# Mutating a minibinder against a metal-binding protein

The target was a metal-binding protein. Its site consisted mostly of loops, with cysteines and methionines lying among polar and charged residues.

Target sequence: MSIKRNIAVLAMLFSVSVSATDVEEQQLTVLKDPNCGCCEKWLQALPDSFSVSVQHPNNLTQRKRDSGISAEVQSCHTAISSNGYVFEGHVPPTLVSHYLAGKKSENGIGLTVPGMPVGSVGMEMGTRFQPYTVYEIKKDGSITPYKQIASLEQQQALSNGGL

Starting minibinder, 73 residues: GYPYYYYNFYYYFANGYYDDDDEELMEFMMKQMAANPEEARRFIREQRARGATPREAMMRFMRLLAERRARQQ

The two are predicted to dock like this:
């Protein structure tokens, strides 16, 4: 009883935060060049549960740097959640949802898939697949491995609840 | 931007992910960056006809895109 009282107080505060966080985590602002084909394919792969607003900033590269995304880990587009987490490039949409809802490392600010790996979400080329790593981005601009995607089958399984 | 598309391509190319002579892959990658996929196809075909390798054609296309972006700034 007494242990659950302390948890109940925290849960009440977190319940309000969870409700607001769920709404905020489903809203993405996507920064891209106007005529980016792979960017559009990635957007089309987002589940209908995401609410997306697209922007075409004049200095996209600098906007990415200002968001904490170093040049080495940049890709063609940046998605920004309403609570400020960043998702750079062809991050599988299931992992975007998982990261927003789940545990983040200390000083984690988001995820990146550097470049445009062939076969990643939005970069499909038949059955051709280039293994890639999803990295977590830290506040200091460094990255650490988050999830390795070794095959097209593994990537597709993420969408089928393989999380 | 366009300079970081070059960085991504060079990184994977330098680490052996792409065959230098894989023209289909080079065309696919260029189409992903182009406003018009037919522009990428035409550009590669013209460069290859002039003796450019697939790598050279890709590099020239990426420079064209970077120049267009600079004019928009």
């Amino acid at each position: 009883m007494s242990i659950k009282r302390n948890i109940a107080v925290l849960a009440m505060l977190f319940s309000v935060s969870v409700s607001a966080t769920d709404v905020e985590e489903q809203q993405l602002t996507v920064l891209k060049d106007p005529n980016c084909g792979c960017c559009e394919k990635w957007l089309q792969a987002l589940p209908d549960s995401f609410s997306v607003s697209v922007q075409h900033p004049n200095n996209l590269t600098q906007r990415k740097r200002d968001s904490g995304i170093s040049a080495e880990v940049q890709s063609c587009h940046t998605a920004i959640s309403s609570n400020g987490y960043v998702f750079e490039g062809h991050v599988p949409p299931t992992l975007v949802s998982h990261y927003l809802a789940g545990k983040k490392s200390e000083n984690g600010i988001g995820l990146t898939v550097p470049g445009m790996p062939v076969g990643s979400v939005g970069m499909e080329m038949g059955t051709r697949f280039q293994p890639y790593t999803v990295y977590e981005i830290k506040k200091d601009g460094s990255i650490t491995p988050y999830k390795q995607i070794a095959s097209l089958e593994q990537q597709q399984a993420l969408s089928n609840g393989g999380l | 931007g366009y300079p970081y598309y070059y960085y991504n391509f060079y990184y994977y190319f330098a680490n052996g992910y792409y065959d230098d002579d894989d023209e289909e892959l080079m065309e696919f990658m260029m189409k992903q960056m182009a406003a018009n996929p037919e522009e990428a196809r035409r550009f590669i075909r013209e460069q290859r006809a002039r003796g450019a390798t697939p790598r050279e054609a890709m590099m020239r296309f990426m420079r064209l895109l970077a120049e267009r972006r600079a004019r928009q700034q």

The binder initially laid its first helix against the target's Met116, Met123 and Met125, while a tyrosine-rich loop reached the target's Ala71, Pro114 and Gln130. All structures and outcomes here were computed, and none was confirmed by experiment.

## Y4N, Y18N and R69W

This mutant was predicted to bind far less strongly than the starting design. The binder's Tyr4 had rested against target Ala71 and Gln74, its Tyr18 had hydrogen-bonded to target Gln130, and its Arg69 had paired with target Asp33. With both rings and the charge gone, no reliable pose emerged, and no single mutation could be blamed.

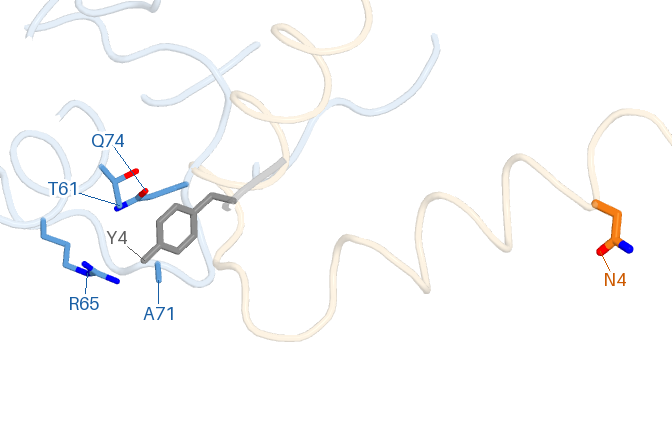
Y4N overlaid on the earlier pose, with the old side chain gray, the new one orange, and target Thr61, Arg65, Ala71 and Gln74 blue. The close-ups each come from a single predicted structure, whose polar contacts are dashed; some don't hold up in repeat predictions, and the text doesn't count them.

## Y12F

As a result of Y12F, predicted affinity fell sharply. Binder Tyr12 had hydrogen-bonded to the backbone of target Pro114 and leaned on target Gln130. Phenylalanine lacks only the hydroxyl, yet the mutant could not be placed with confidence, suggesting that this bond helped anchor the loop.

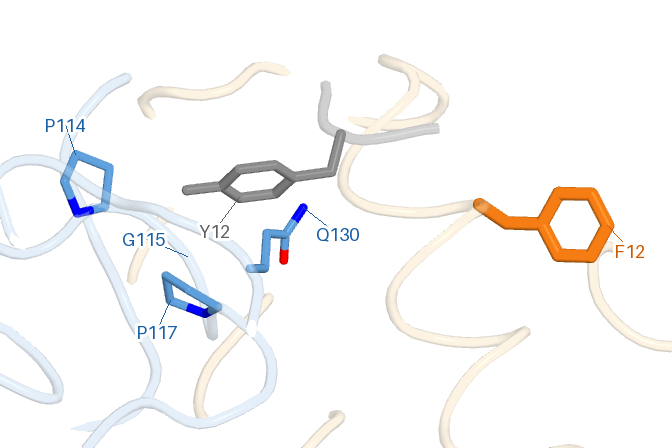
Y12F overlaid on the earlier pose, near target Pro114 and Gln130.

## M33F

By the model's reckoning, M33F made a much stronger binder, and it became the best design so far. In the binder's first helix, Met33 had touched only target Met116, whereas phenylalanine also reached target Cys36 and Cys76. A broad, rigid ring probably suited this sulfur-rich patch, outweighing the packing lost elsewhere against target Met123 and Asn35.

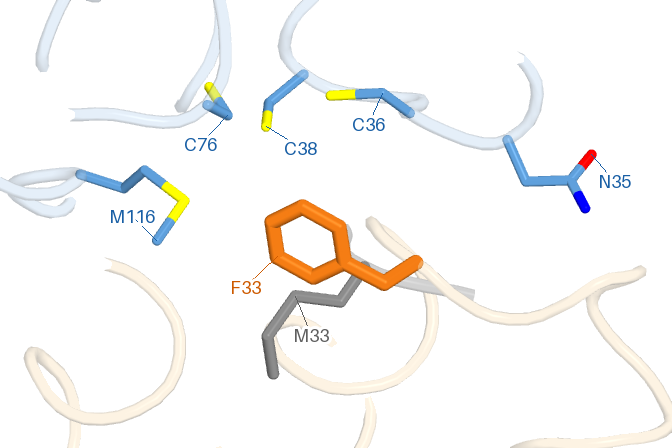
M33F beside target Cys36, Cys38, Cys76 and Met116.

## Y4V, D22A and E24I

The short version for this mutant was likely much worse binding. Binder Tyr4 had lain against target Ala71 and Glu72, binder Asp22 had formed a salt bridge with target Arg128, and binder Glu24 had met target Met125. No dependable pose remained, perhaps partly because alanine could not replace the charge pair.

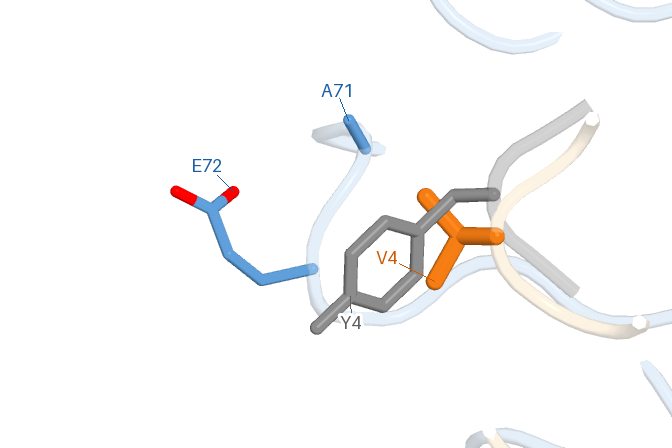
Y4V beside target Ala71 and Glu72.

## Y17E, F33M and N36D

With these mutations, recognition of the target was expected to deteriorate severely. The binder's Tyr17 had only grazed target Gln130, and its Asn36 had no steady partner. Taking the ring away from target Cys36, Cys76 and Met116 was therefore the likeliest cause, although the new pose was too uncertain to read.

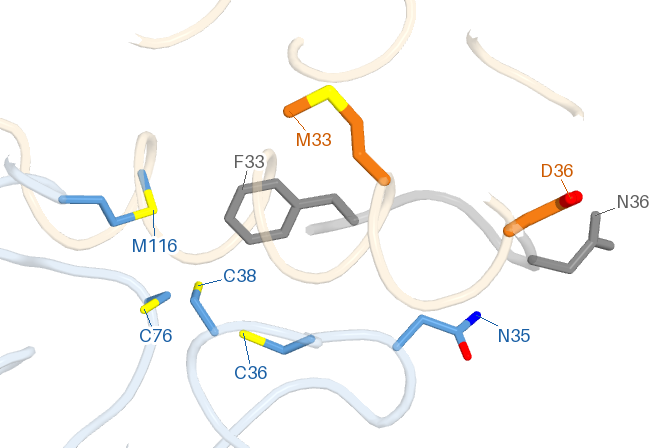
F33M and N36D overlaid on the earlier pose, near target Asn35, Cys36, Cys76 and Met116.

## D22E, E24Y and F33G

This mutant was modelled as binding far less strongly than the best design so far, and it had no trustworthy pose. Glutamate kept the charge that had paired with target Arg128, but tyrosine added bulk beside target Met125. Glycine removed the ring from the cysteine patch and may also have loosened the binder's helix.

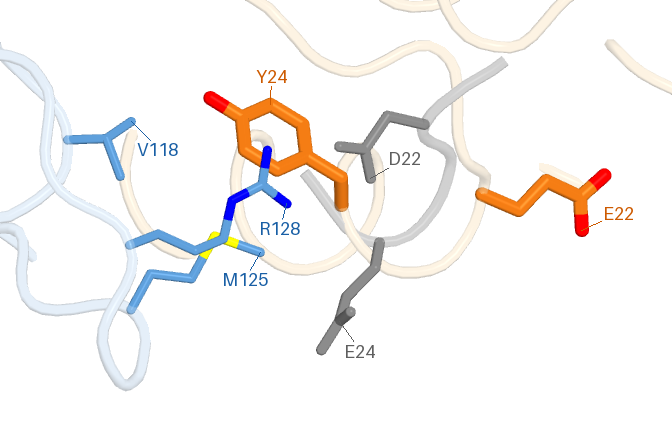
E24Y and D22E overlaid on the earlier pose, near target Val118, Met125 and Arg128.

## E24R, L25I and F28D

These mutations lowered computed affinity steeply. All three original helix residues had touched target Met125, and binder Phe28 had also covered target Met123 and Glu124. Aspartate would plausibly fit badly among methionines and another acid, but there was no confident placement to check.

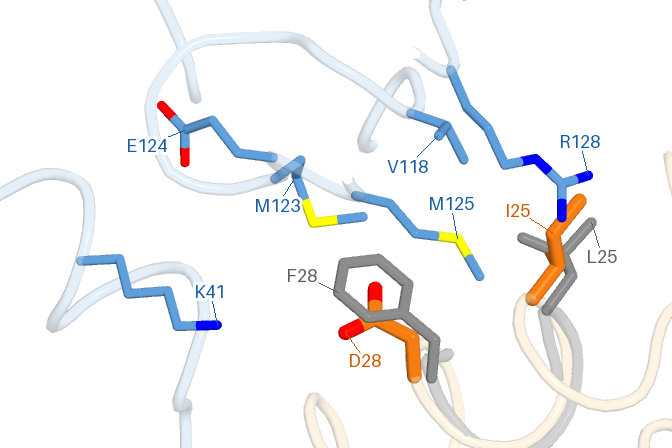
F28D and L25I overlaid on the earlier pose, near target Met123, Glu124 and Met125.

## M29L, F33M and A35E

The model reckoned this mutant a much weaker binder. At binder position 29, leucine only brushed target Val118 and Met123, where methionine had packed. Binder Met33 kept target Met116 but lost both cysteines, while position 35 still scarcely reached target Asn35. The pose shifted and binder Tyr5 lost contacts too, so thinner packing seemed responsible.

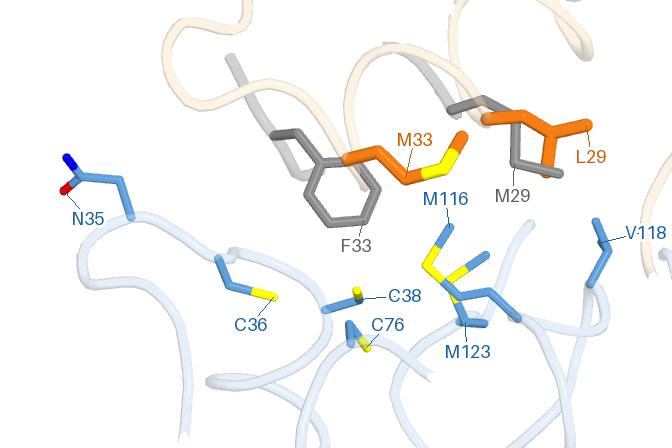
F33M and M29L among target Cys36, Cys76, Met116, Val118 and Met123.

## F9D, Y17E and A35P

In short, binding was likely better, and all three mutations were carried forward. Binder Phe9 had packed against target Met116, whereas aspartate merely skimmed target Thr61. Binder Glu17 replaced a glancing contact with a hydrogen bond from its backbone to target Gln130, and binder Pro35, like alanine, hardly touched target Asn35.

The pose shifted, letting binder Tyr12 hydrogen-bond to target Asp33 and lie against target Gln74 and Ser75, while the binder's Tyr4 and Tyr5 lost contacts. The gain may have come from this reseating of the loop.

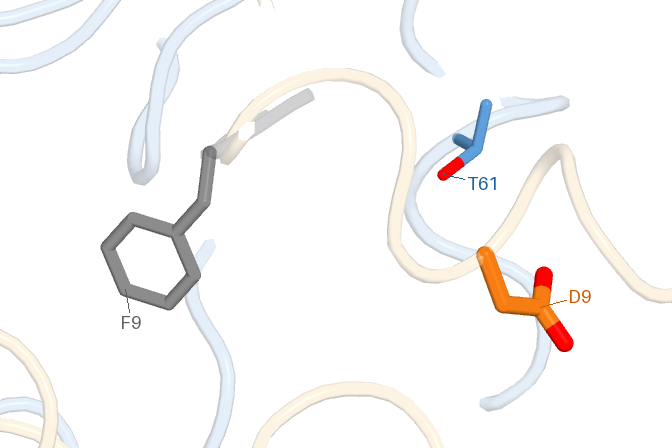
F9D near target Thr61, with the old binder overlaid on the new pose.

## L25D

With L25D, recognition was predicted to deteriorate greatly. Leu25, in the binder's first helix, had sat against target Val118, and the mutant found no convincing pose. Pressing a carboxylate onto a nonpolar surface probably cost hydration without offering anything in return.

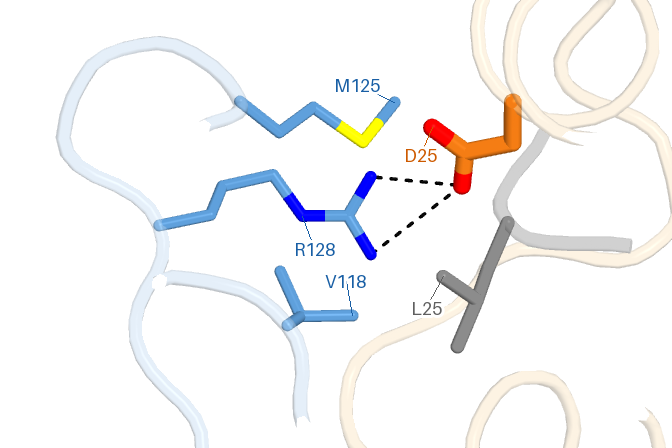
L25D beside target Val118, Met125 and Arg128.

## N15F, E24F and F33G

This mutant was predicted to bind far more weakly than the best design so far. Binder Asn15 had hydrogen-bonded to the backbone of target Ala71, Glu72 and Gln74. Phenylalanine has no amide for that job and moved to target Met116, Val118 and Met123 as the pose shifted. Binder Phe24 gave up a salt bridge with target Arg128, and binder Gly33 had no steady contact. The new nonpolar packing apparently could not repay these losses.

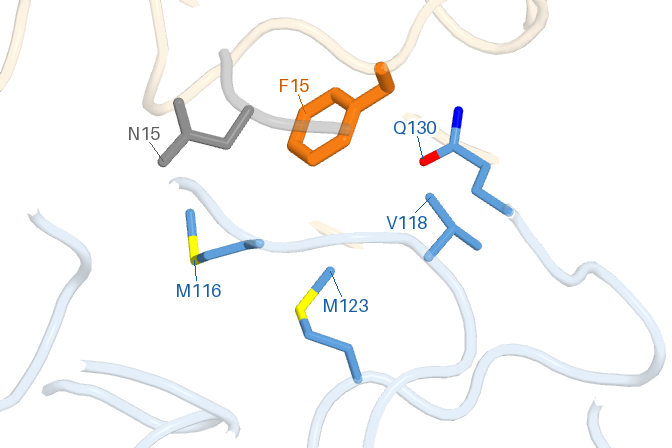
N15F near target Met116, Val118, Met123 and Gln130, with the old binder overlaid on the new pose.

## Y4T, F13Y and Q73L

As a result of these mutations, modelled affinity decreased. Binder position 4 had no steady contact either way, and position 13 lost a faint one with target Met116. At the binder's tail, Leu73 still touched target Asn58 but could not keep glutamine's hydrogen bond. A shift in pose also cost binder Tyr12 and Asn15 some contacts, which may have contributed.

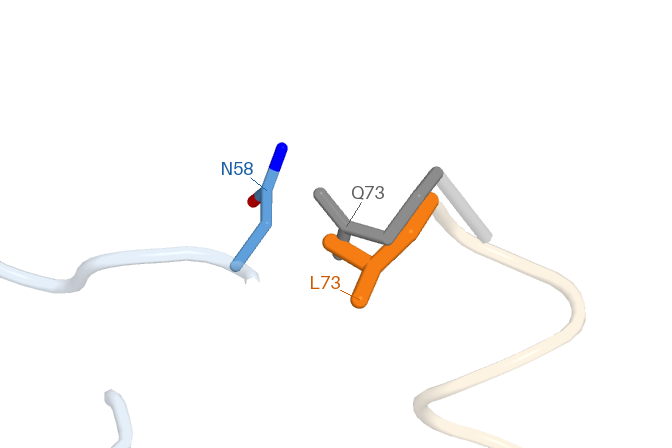
Q73L beside target Asn58.

## M26F

By the model's estimate, M26F gave a weaker binder. Neither residue at this helix position steadily touched the target, so direct contacts did not explain the result. The effect may have been indirect, since the pose shifted and binder Tyr12 left target Asp33, Gln74 and Ser75.

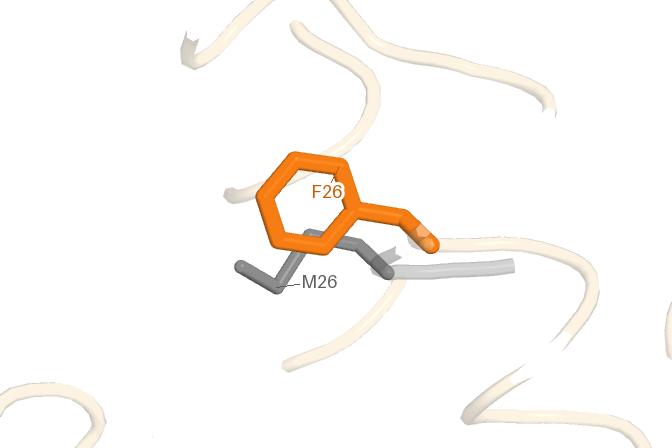
M26F, with no target residue close enough to draw.

## Y11S, F13V and A52V

The short version here was likely better binding, and this mutant became the best design so far. Binder Ser11 gave up tyrosine's packing against target Ala71 and Glu72 and just grazed target Thr61. Binder Val13 settled onto target Met116, which phenylalanine had only brushed, and position 52 stayed out of contact.

The binder's Asn8 and Tyr10 gained hydrogen bonds to target Asp33 as its Tyr12 lost one. Smaller side chains perhaps let the loop fit more closely, though none of these mutations was tested alone.

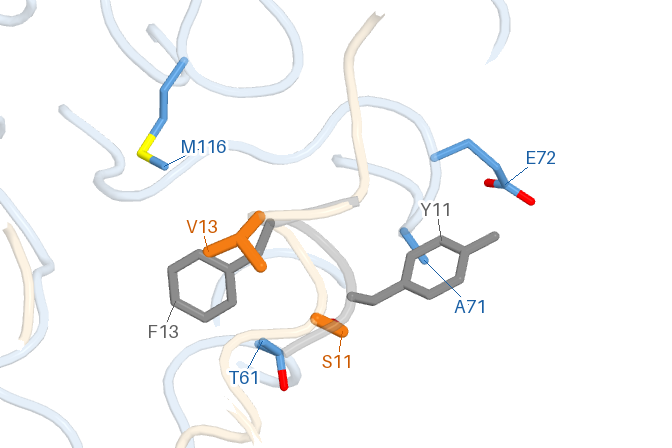
Y11S and F13V with target Thr61, Ala71, Glu72 and Met116.

## Y7T, Y12G and R69N

With these mutations, recognition was expected to worsen drastically. Binder Tyr7 had been marginal, but binder Tyr12 had nestled among target Thr61, Lys64, Gln74, Ser75 and Cys76, and binder Arg69 had paired with target Asp33. None of the replacements held a steady contact, and the binder adopted a different pose, probably for want of the Tyr12 ring, the salt bridge or both.

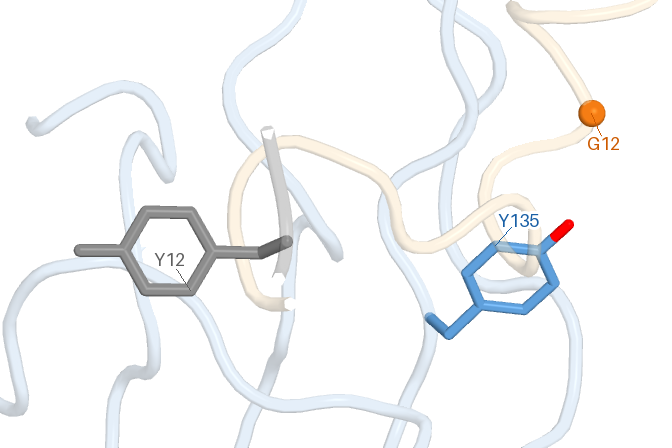
Y12G near target Tyr135, with the old binder overlaid on the new pose.

## S11Y, E17Y and Q32F

This mutant was computed to bind much less strongly than the best design so far. Binder Tyr11 reached target Ala71, and binder Tyr17 kept the backbone bond to target Gln130. Binder Phe32 retained its backbone bond with target Gly37 and added packing against target Lys41 and Met123, but lost glutamine's hydrogen bond to the backbone of target Cys38. Binder Asn8 also let go of target Asp33, so lost polar contacts may have outweighed the extra packing.

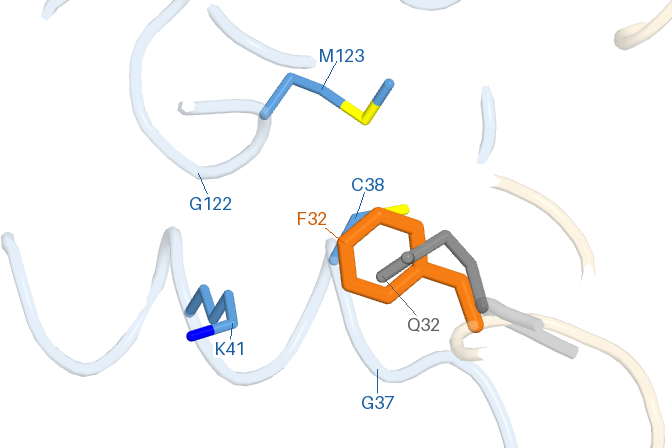
Q32F beside target Gly37, Cys38, Lys41 and Met123.

## D9M, M26F and N36D

Predicted affinity dropped heavily with these mutations. Binder position 9 moved from the edge of target Thr61 onto target Ser75, Gly115 and Met116, while binder positions 26 and 36 still had no steady partner. In the shifted pose, binder Asn8 and Tyr10 lost their bonds to target Asp33. Methionine may have drawn the loop away, although M26F had already been unfavorable alone.

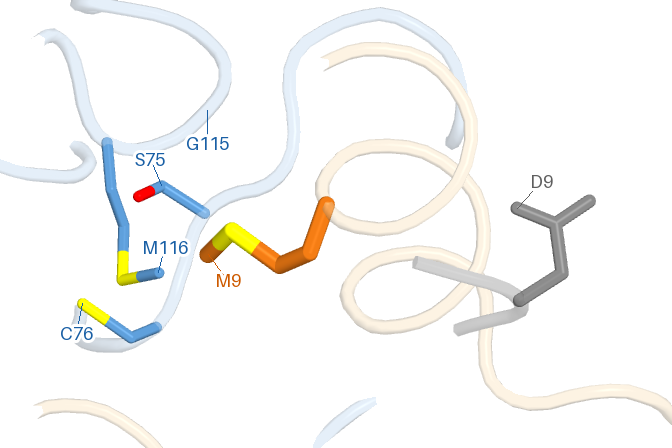
D9M near target Ser75, Cys76, Gly115 and Met116, with the old binder overlaid on the new pose.

## The final design and what the target wants

The best design overall carried F9D, Y11S, F13V, Y17E, M33F, A35P and A52V. It had a confidently modelled interface and was predicted to bind far better than the start.

Final sequence: GYPYYYYNDYSYVANGEYDDDDEELMEFMMKQFAPNPEEARRFIREQRARGVTPREAMMRFMRLLAERRARQQ

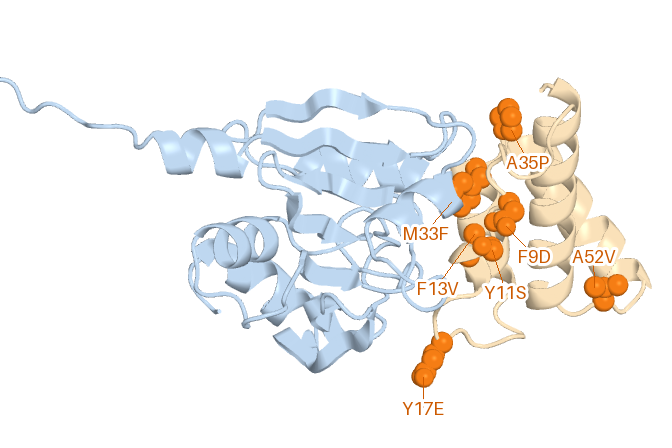
The final complex, with the target pale blue, the binder pale orange and the side chains that differ from the start as orange spheres.

The predictions favored a nonpolar helix face against the target's cysteines and methionines. The clearest evidence was for an aromatic ring at binder position 33, against target Cys36, Cys76 and Met116, and for leucine over aspartate at position 25, against target Val118. The binder's Phe28, Met29 and loop residue Val13 extended this surface, though they were only changed alongside other residues.

Around that core, the predictions favored tyrosine at binder position 12 and, less certainly, amides at positions 15 and 32 to bond with the target's backbone. The preferred design also offered Asp22 and Glu24 to target Arg128, Gln73 to target Asn58, and Asn8, Tyr10 and Arg69 to target Asp33. The predictions argued against putting charge into the nonpolar face, shrinking binder Tyr12 or Phe33, or trading these polar contacts for hydrophobic bulk.